Target, subunit F of a bacterial V-type ATP synthase: MANKIAAIGKRDAILPYKAIGVEIYITEEKNEFKTIIEKLVKEEYAIVLVTEEIAEKYADIIKEYNEYMIPSIIPVPGTEGSTGYGARRLREAVKKAVGADIYAE

Starting minibinder, 94 residues: SLRELVREVLEAALNGGSPDEIREVFEKIAEMQAELRPPGKKASEDQRRIKKIAEILLTKLAEAFFDSDLTPEERREEVDEASELVEELEKKLS

Modelled complex:
Amino acid sequence: MANKIAAIGKRDAILPYKAIGVEIYITEEKNEFKTIIEKLVKEEYAIVLVTEEIAEKYADIIKEYNEYMIPSIIPVPGTEGSTGYGARRLREAVKKAVGADIYAE
Amino acid sequence: SLRELVREVLEAALNGGSPDEIREVFEKIAEMQAELRPPGKKASEDQRRIKKIAEILLTKLAEAFFDSDLTPEERREEVDEASELVEELEKKLS
Repeated sequence: MANKIAAIGKRDAILPYKAIGVEIYITEEKNEFKTIIEKLVKEEYAIVLVTEEIAEKYADIIKEYNEYMIPSIIPVPGTEGSTGYGARRLREAVKKAVGADIYAE
Repeated sequence: SLRELVREVLEAALNGGSPDEIREVFEKIAEMQAELRPPGKKASEDQRRIKKIAEILLTKLAEAFFDSDLTPEERREEVDEASELVEELEKKLS
């Protein structure tokens, strides 16, 4: 069956996801990232994991896919990063946005 | 069930266990989202809400296993939040 899950990130950040058997793509460049995403979308991948540094850097590209059921492009921890920004910012944003929307319903 | 699978993954995260089952959770959610894909290109507002809950759940599972900066207390908080999210997700899918 076709693999419906992929992970994108820097080489040293992607190793945990390779270890659990997820198909990986290594990149740090914007145009390459966009090309990988477009390929995965064309091949109907449902889940695309992106390590935090890359996800923050290319958030504008990622948010264009929010209107579609697939793919879900999901920030995940990396093993090496410049700031540590992703884990903390993601947790705060998730609590704020999802809590209000989900529980208000 | 997704709830039972997520619970097993979360218990493994708390006990230093193997992350092998996290991929199975990812695959199950991928199948759910592919099945919910509308005939057109764009998801409905309700589908986008389901998608968002699933995305947050997957991020928290990955954090519980792979975020080396979490304290034991922070890891427990992630586990508790993930448990609430999987309950909400199953309600919306029923």

The site combines hydrophobic strand residues of the target (Ile5, Ile47, Leu49, Ile74, Val76), a loop running from Glu67 to Pro71, and helical surfaces around Ile20, Leu90 and Val94. The binder covers it with its second and third helices and the loop between them, while its fourth helix lies at the edge. All structures and binding changes described here are computational predictions, untested by measurement. Each variant is made from and compared with the incumbent, the best design up to that point.

## Variant 1

Binder Arg37 to Tyr is paired with Thr59 to Asp. Arg37 forms a salt bridge with target Glu44 and lies against Met69 and Ile70; Thr59 touches target Leu90 and hydrogen-bonds to the Pro75 backbone. Predicted binding is much weaker, and the starting design remains the incumbent. Tyr37 retains only Met69, and Asp59 trades its contacts for a salt bridge with target Arg89. That new pairing apparently cannot offset the losses.

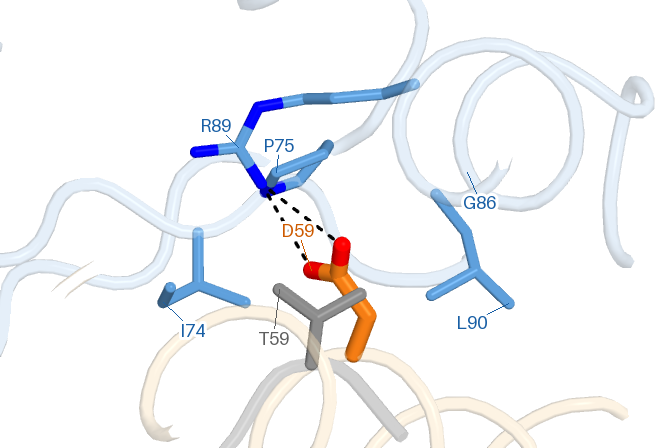
Thr59 to Asp near target Pro75, Arg89 and Leu90, with the old side chain gray, the new one orange and target residues blue. In every panel, a dashed line is a polar contact in that particular model; the text follows the consensus of the predictions, so the two can differ.

## Variant 2

The replacements are Glu55 to Leu and Glu81 to Leu. Binder Glu55 hydrogen-bonds to target Ser72 and touches Ile74, whereas Glu81 has no stable partner on the target. The predicted effect is strongly negative, so neither is kept. Leu55 reaches the same residues but cannot form the hydrogen bond, and Leu81 stays out of contact. A purely nonpolar group may sit poorly beside the serine hydroxyl.

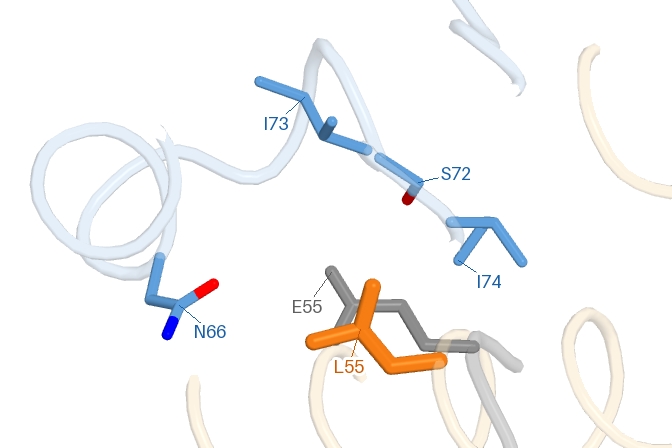
Glu55 to Leu beside target Ser72 and Ile74.

## Variant 3

Arg23 to Met accompanies Ile53 to Ala. Binder Arg23 lies along target Ile20, Gly21 and Val22, hydrogen-bonding to the Ile20 backbone; Ile53 makes no persistent target contact. The pair is predicted to diminish binding and is dropped. Met23 loses the hydrogen bond and Gly21, and binder Arg37 loses its salt bridge. Ala53 remains off the interface, though its smaller size could loosen the binder's own packing.

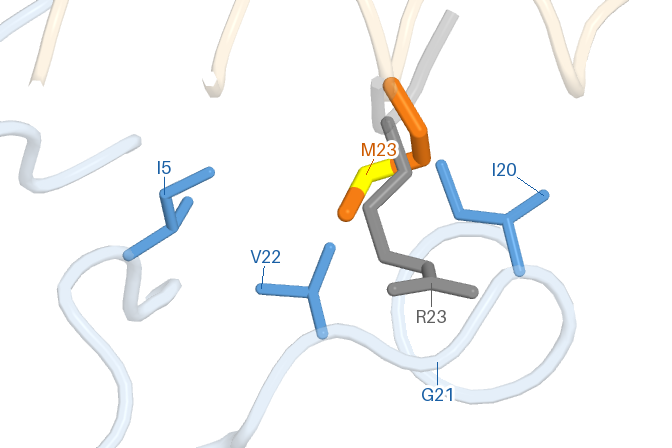
Arg23 to Met with target Ile20, Gly21 and Val22.

## Variant 4

This variant combines Ala30 to Val with Arg37 to Asn. Binder Ala30 rests against target Ile47, and Arg37 contacts target Glu44, Met69 and Ile70. Predicted binding is far weaker, leaving the incumbent in place. Val30 reaches further, adding target Asn3 and Ile5, but Asn37 holds only Met69. As with tyrosine, a neutral residue at 37 forfeits the salt bridge, a plausible source of the loss.

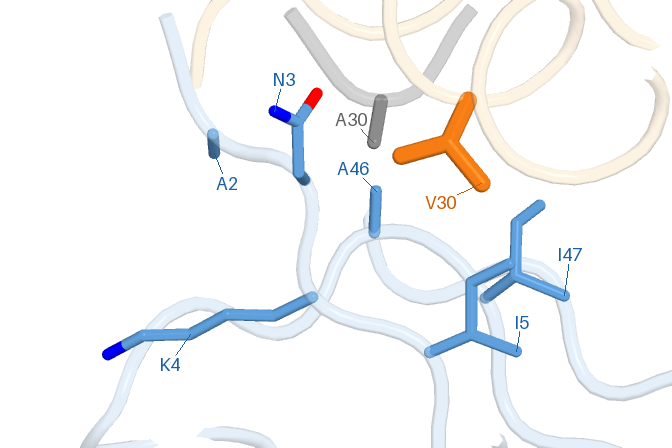
Ala30 to Val among target Asn3, Ile5 and Ile47.

## Variant 5

Both replacements fall in the binder's second helix: Ala30 to His, at the contact with target Ile47, and Ala34 to Ser, which grazes target Ile70. The predicted effect is negative, and neither is retained. His30 touches target Ala46 instead of Ile47, while Ser34 remains marginal. The polar ring may be too bulky for the space that alanine occupies.

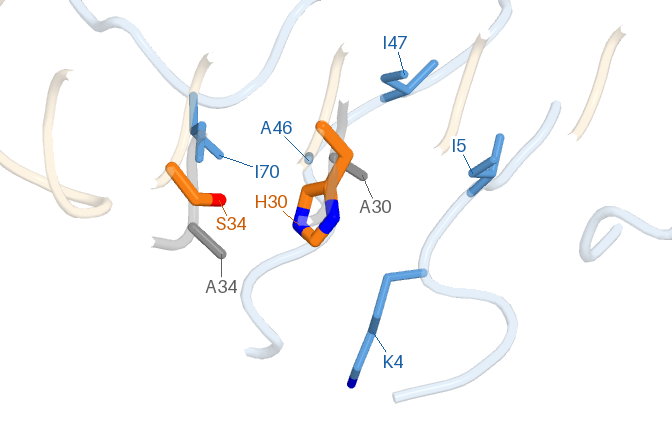
Ala30 to His and Ala34 to Ser near target Ala46, Ile47 and Ile70.

## Variant 6

Ile29 to Gln is combined with Lys42 to His. Binder Ile29 contacts target Ile47; Lys42 lies against target Glu67 and Tyr68 and forms a salt bridge with the glutamate. The combination is predicted to diminish binding sharply and is discarded. The complex cannot be modelled reliably, so the new contacts are unknown. Adding polarity at a hydrophobic contact and removing a dependable positive charge could each contribute.

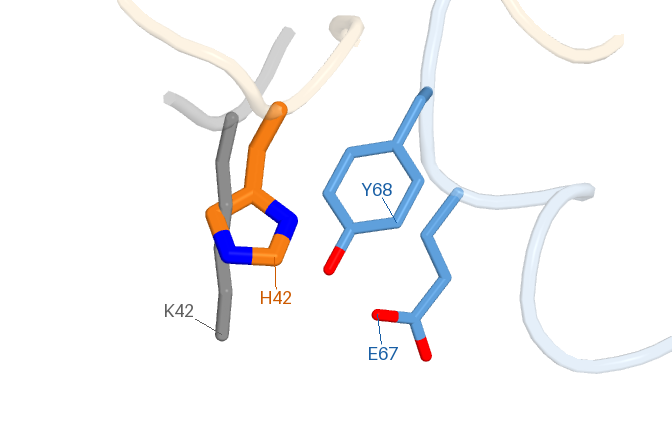
Lys42 to His beside target Glu67 and Tyr68.

## Variant 7

Here the replacements are Lys51 to Thr and Glu78 to Trp. Binder Lys51 hydrogen-bonds to the backbone of target Tyr65, Tyr68 and Pro71, and Glu78 pairs with target Arg91. Predicted binding is much weaker, and the incumbent stands. The binder's position is again too uncertain to assign contacts. Threonine is probably too short to reach the carbonyls around the lysine's amino group, and tryptophan cannot form a salt bridge.

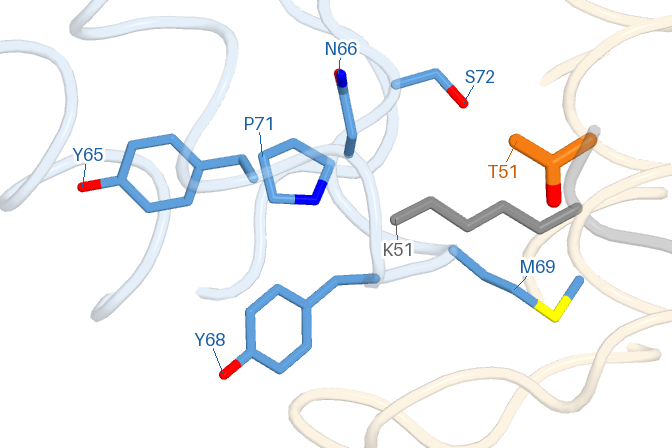
Lys51 to Thr at target Tyr65, Tyr68, Met69 and Pro71.

## Variant 8

Lys42 to Ile alters the binder's contact with target Glu67 and Tyr68, and Ala62 to Thr its contact with target Val76. The predicted effect is negative; both are set aside. Ile42 keeps only Tyr68, and Thr62 still touches Val76. The missing salt bridge is a likely cost, although the hydroxyl at 62 may also suit its nonpolar neighbor poorly.

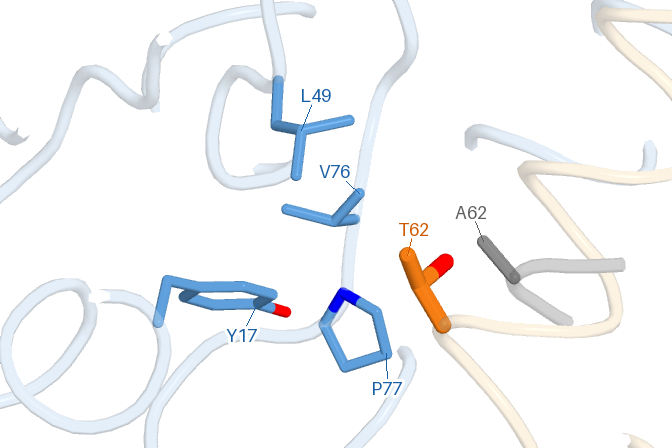
Ala62 to Thr near target Leu49, Val76 and Pro77.

## Variant 9

Arg48 to Tyr is tested with Glu63 to Asp. Binder Arg48 contacts target Glu67, while Glu63 touches target Pro77 and sits near the like-charged target Glu52. Together they are predicted to diminish binding, and the incumbent is unchanged. Tyr48 only brushes target Asn66, Asp63 scarcely reaches Pro77, and binder Thr59 loses its hydrogen bond. Both side chains seem to withdraw from the target without compensation.

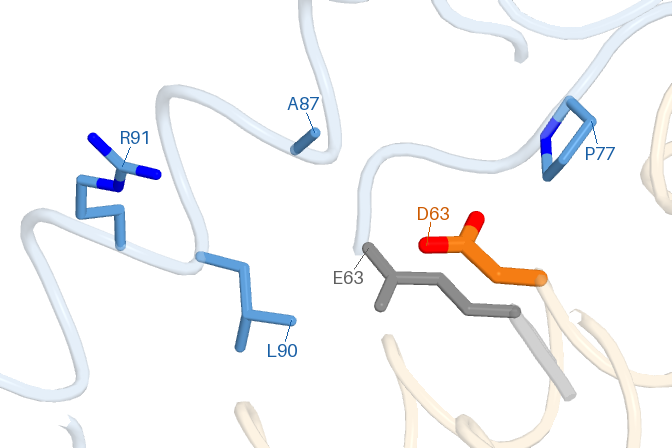
Glu63 to Asp near target Pro77, Leu90 and Arg91.

## Variant 10

Lys42 to Tyr joins Glu55 to Leu, replacing the binder residues that form the salt bridge with target Glu67 and the hydrogen bond with target Ser72. Predicted binding is weaker, and the variant is not adopted. Tyr42 still lies against Glu67 and Tyr68, and Leu55 adds target Ile102 to Ser72 and Ile74. Both polar interactions are gone, however, and the added nonpolar contact appears insufficient to replace them.

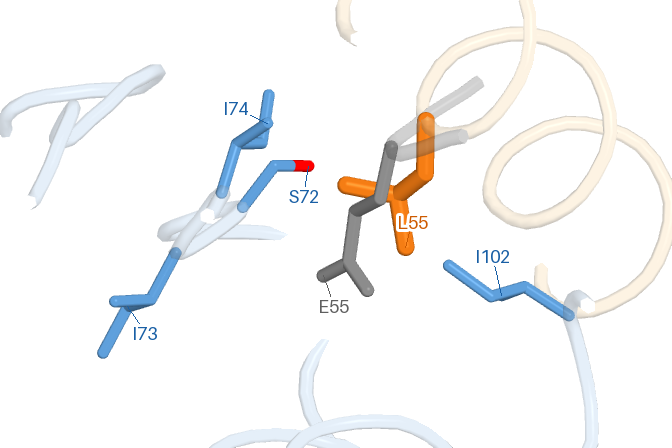
Glu55 to Leu with target Ser72, Ile74 and Ile102.

## Variant 11

The replacements are Glu63 to His and Glu84 to Arg. Binder Glu63 touches target Pro77 close to target Glu52, and Glu84 has no lasting target contact. The predicted effect is essentially neutral, so the incumbent is retained. His63 keeps Pro77 and turns the like-charge approach into a hydrogen bond with Glu52, while Arg84 hydrogen-bonds to the backbone of target Ile102. These favorable-looking contacts do not explain the lack of gain.

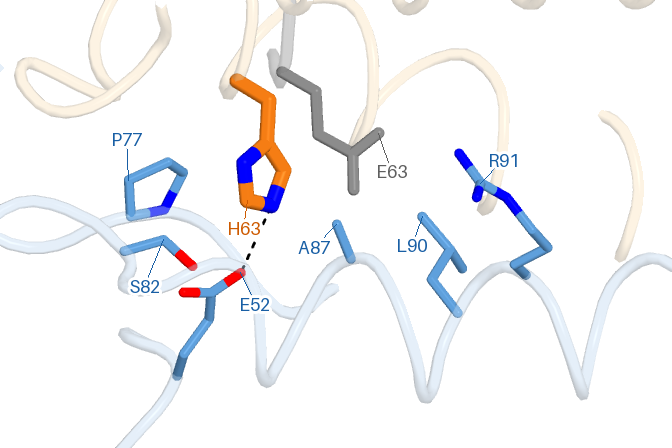
Glu63 to His beside target Glu52 and Pro77.

## Variant 12

Ile22 to Ser is paired with Lys42 to Ile. Binder Ile22 rests on target Ile20, and Lys42 contacts target Glu67 and Tyr68. This pair is predicted to diminish binding and is not carried forward. Ser22 hardly reaches Ile20, which binder Pro19 also releases. Ile42 touches both loop residues but has no charge to offer Glu67, suggesting again that proximity cannot stand in for the salt bridge.

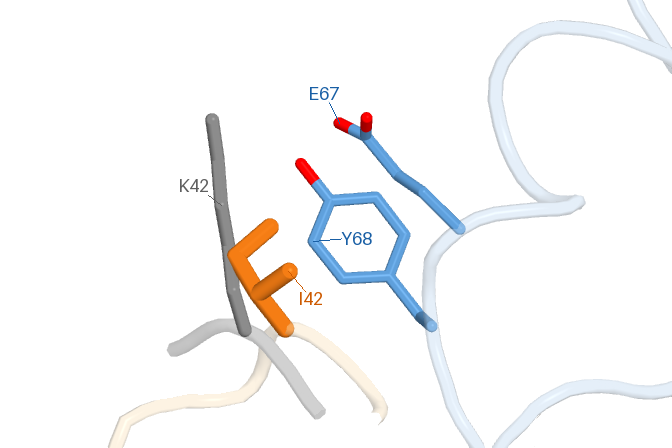
Lys42 to Ile against target Glu67 and Tyr68.

## Variant 13

Arg23 to Val comes with Ala43 to Arg. Binder Arg23 spans target Ile20 to Val22; Ala43 nestles against target Tyr68 and Met69 and shares a main-chain hydrogen bond with Glu67. Predicted binding is far weaker, and both are rejected. Val23 retains only Ile20, without a hydrogen bond. Arg43 keeps the main-chain bond and adds one to the target's Asn66 backbone, but leaves Tyr68 and Met69. Binder Lys42 also loses its salt bridge, so the larger residue may disturb the fit between the loops.

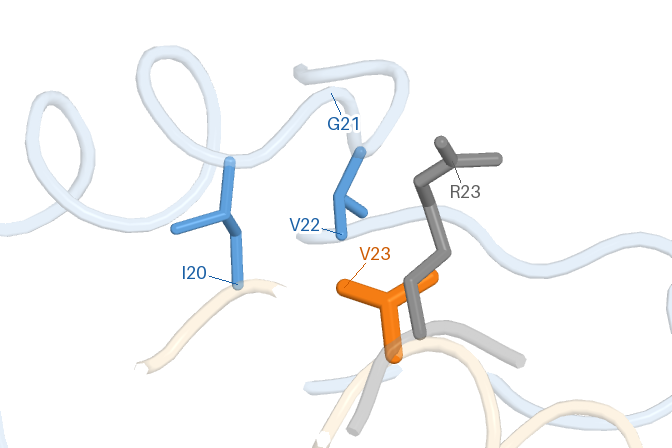
Arg23 to Val near target Ile20, Gly21 and Val22.

## Variant 14

Two replacements lie in the binder's third helix: Ile56 to Leu, at the contact with target Val94, and Lys60 to Trp, which skims target Arg91. The predicted effect is strongly negative, and the incumbent holds. Leu56 shifts from Val94 to target Leu90, and Trp60 finds no stable partner. Side-chain shape at 56 or unaccommodated bulk at 60 may matter, but these modest contact changes do not account for so large a loss.

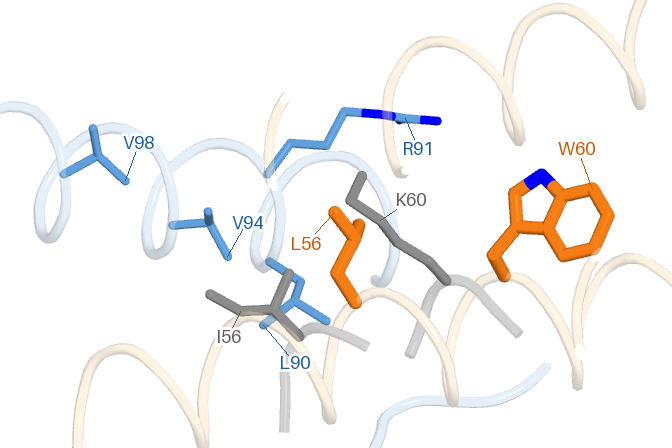
Ile56 to Leu and Lys60 to Trp facing target Leu90, Arg91 and Val94.

## Variant 15

Lys52 to Leu is combined with Phe66 to Met. Binder Lys52 has no sustained target contact, and Phe66 lies against target Pro16, Tyr17 and Pro77. Predicted binding is stronger, and this variant becomes the incumbent. Leu52 reaches target Ala93, while Met66 keeps Tyr17 and Pro77 and binder Phe65 takes over Pro16. Leucine plausibly extends the hydrophobic contact along the target helix, and flexible methionine may let neighbors settle, but their contributions cannot be separated.

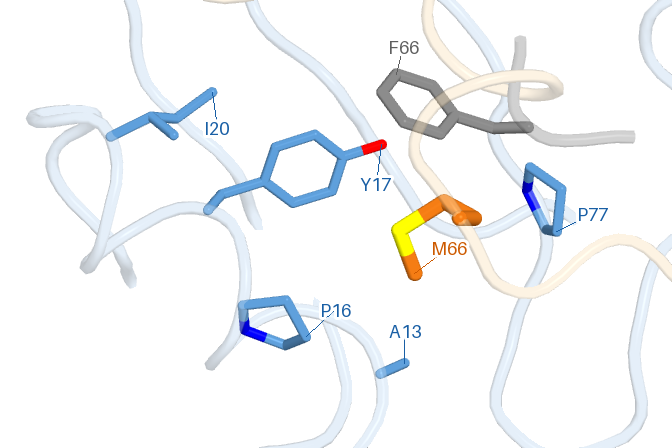
Phe66 to Met among target Pro16, Tyr17 and Pro77.

## Variant 16

On the Leu52 and Met66 background, the replacements are Glu31 to Tyr and Arg37 to Lys. Binder Glu31 touches target Asn3, and Arg37 contacts target Glu44, Met69 and Ile70. Predicted binding is about the same, so the incumbent stays. Tyr31 leaves the interface, and Lys37 gives up Met69 but preserves Ile70 and the Glu44 salt bridge. Set beside the tyrosine and asparagine variants, this suggests that positive charge is what matters at 37.

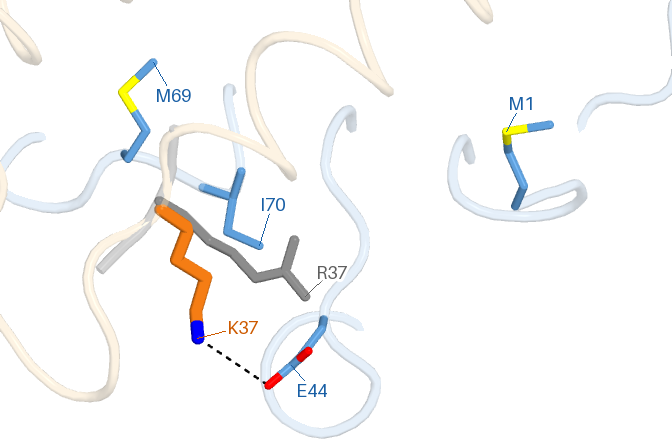
Arg37 to Lys with target Glu44, Met69 and Ile70.

## Variant 17

Met66 to Gln accompanies Leu85 to Glu. Binder Met66 contacts target Tyr17 and Pro77, and Leu85 contacts target Val94. The pair is predicted to boost binding, and both enter the new incumbent. Gln66 keeps its neighbors and hydrogen-bonds to Tyr17 and the Pro77 backbone. Glu85 keeps Val94, reaches target Ile102 and hydrogen-bonds to target Tyr103. Both apparently add polar partners while preserving packing. Binder Glu55 loses its bond to target Ser72, so that bond seems dispensable here.

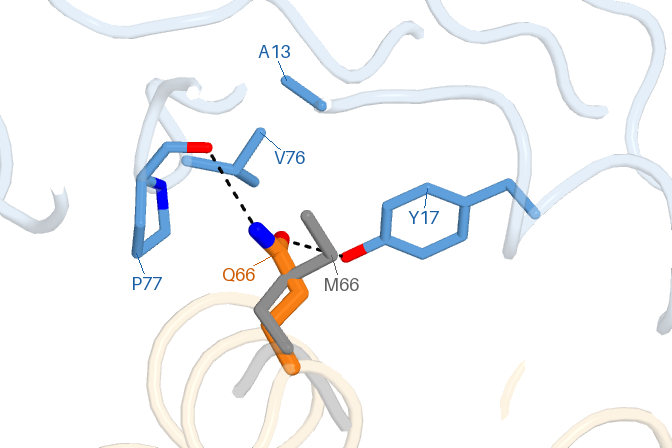
Met66 to Gln beside target Tyr17 and Pro77.

## Variant 18

Arg23 to Glu is paired with Ala62 to Ile. In this incumbent, binder Arg23 only touches target Ile20, with no hydrogen bond, and Ala62 contacts target Val76. The predicted effect is negligible, and neither is adopted. Glu23 keeps Ile20, perhaps tolerated because the arginine's bond is already absent. Ile62 adds target Ile74, but binder Phe26 loses target Tyr17 and Leu49, and binder Ile29 loses target Ile47, so gains and losses may cancel.

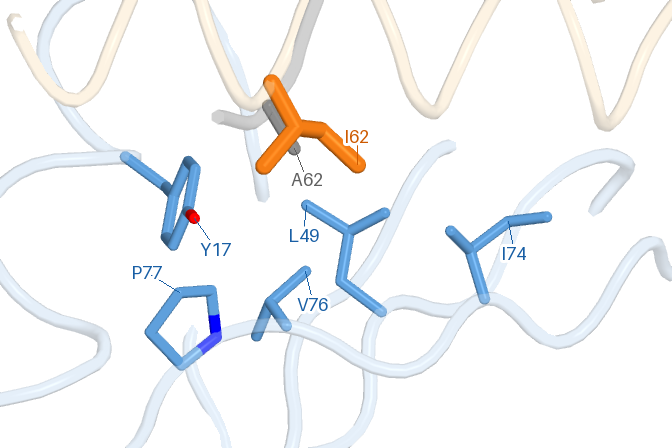
Ala62 to Ile among target Leu49, Ile74 and Val76.

## Final design

The best design overall is variant 17: SLRELVREVLEAALNGGSPDEIREVFEKIAEMQAELRPPGKKASEDQRRIKLIAEILLTKLAEAFQDSDLTPEERREEVDEASEEVEELEKKLS

It differs from the start by Lys52 to Leu, Phe66 to Gln and Leu85 to Glu. Its predicted binding is much stronger than the starting design's, and its interface is modelled with confidence.

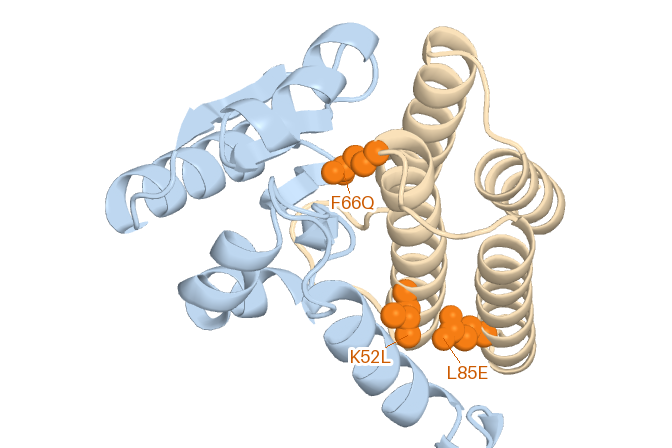
The final complex, with the target pale blue, the binder pale orange and side chains that differ from the start as orange spheres.

## What the predictions favor

The predictions favor a hydrophobic center, with binder Phe26, Ile29, Ala30, Leu58 and Ala62 covering the target's strands, and Leu52 and Ile56 facing the target helix around Val94. Along the target's loops, they favor arginine or lysine at binder position 37 for Glu44, lysine at 42 for Glu67, a small residue at 43, and Lys51 for the backbone carbonyls. At the edges, they favor side chains that both pack and hydrogen-bond: Gln66 for target Tyr17 and Pro77, and Glu85 for target Tyr103.

Changes to avoid include neutral residues at binder positions 37 and 42, a shortened side chain at 51, polar residues at 22 and 29, extra bulk at 30, 43 and 60, leucine at 55 and aspartate at 59. Because every variant carries paired replacements, these preferences are inferences, best supported at 37 and 42, where several variants agree.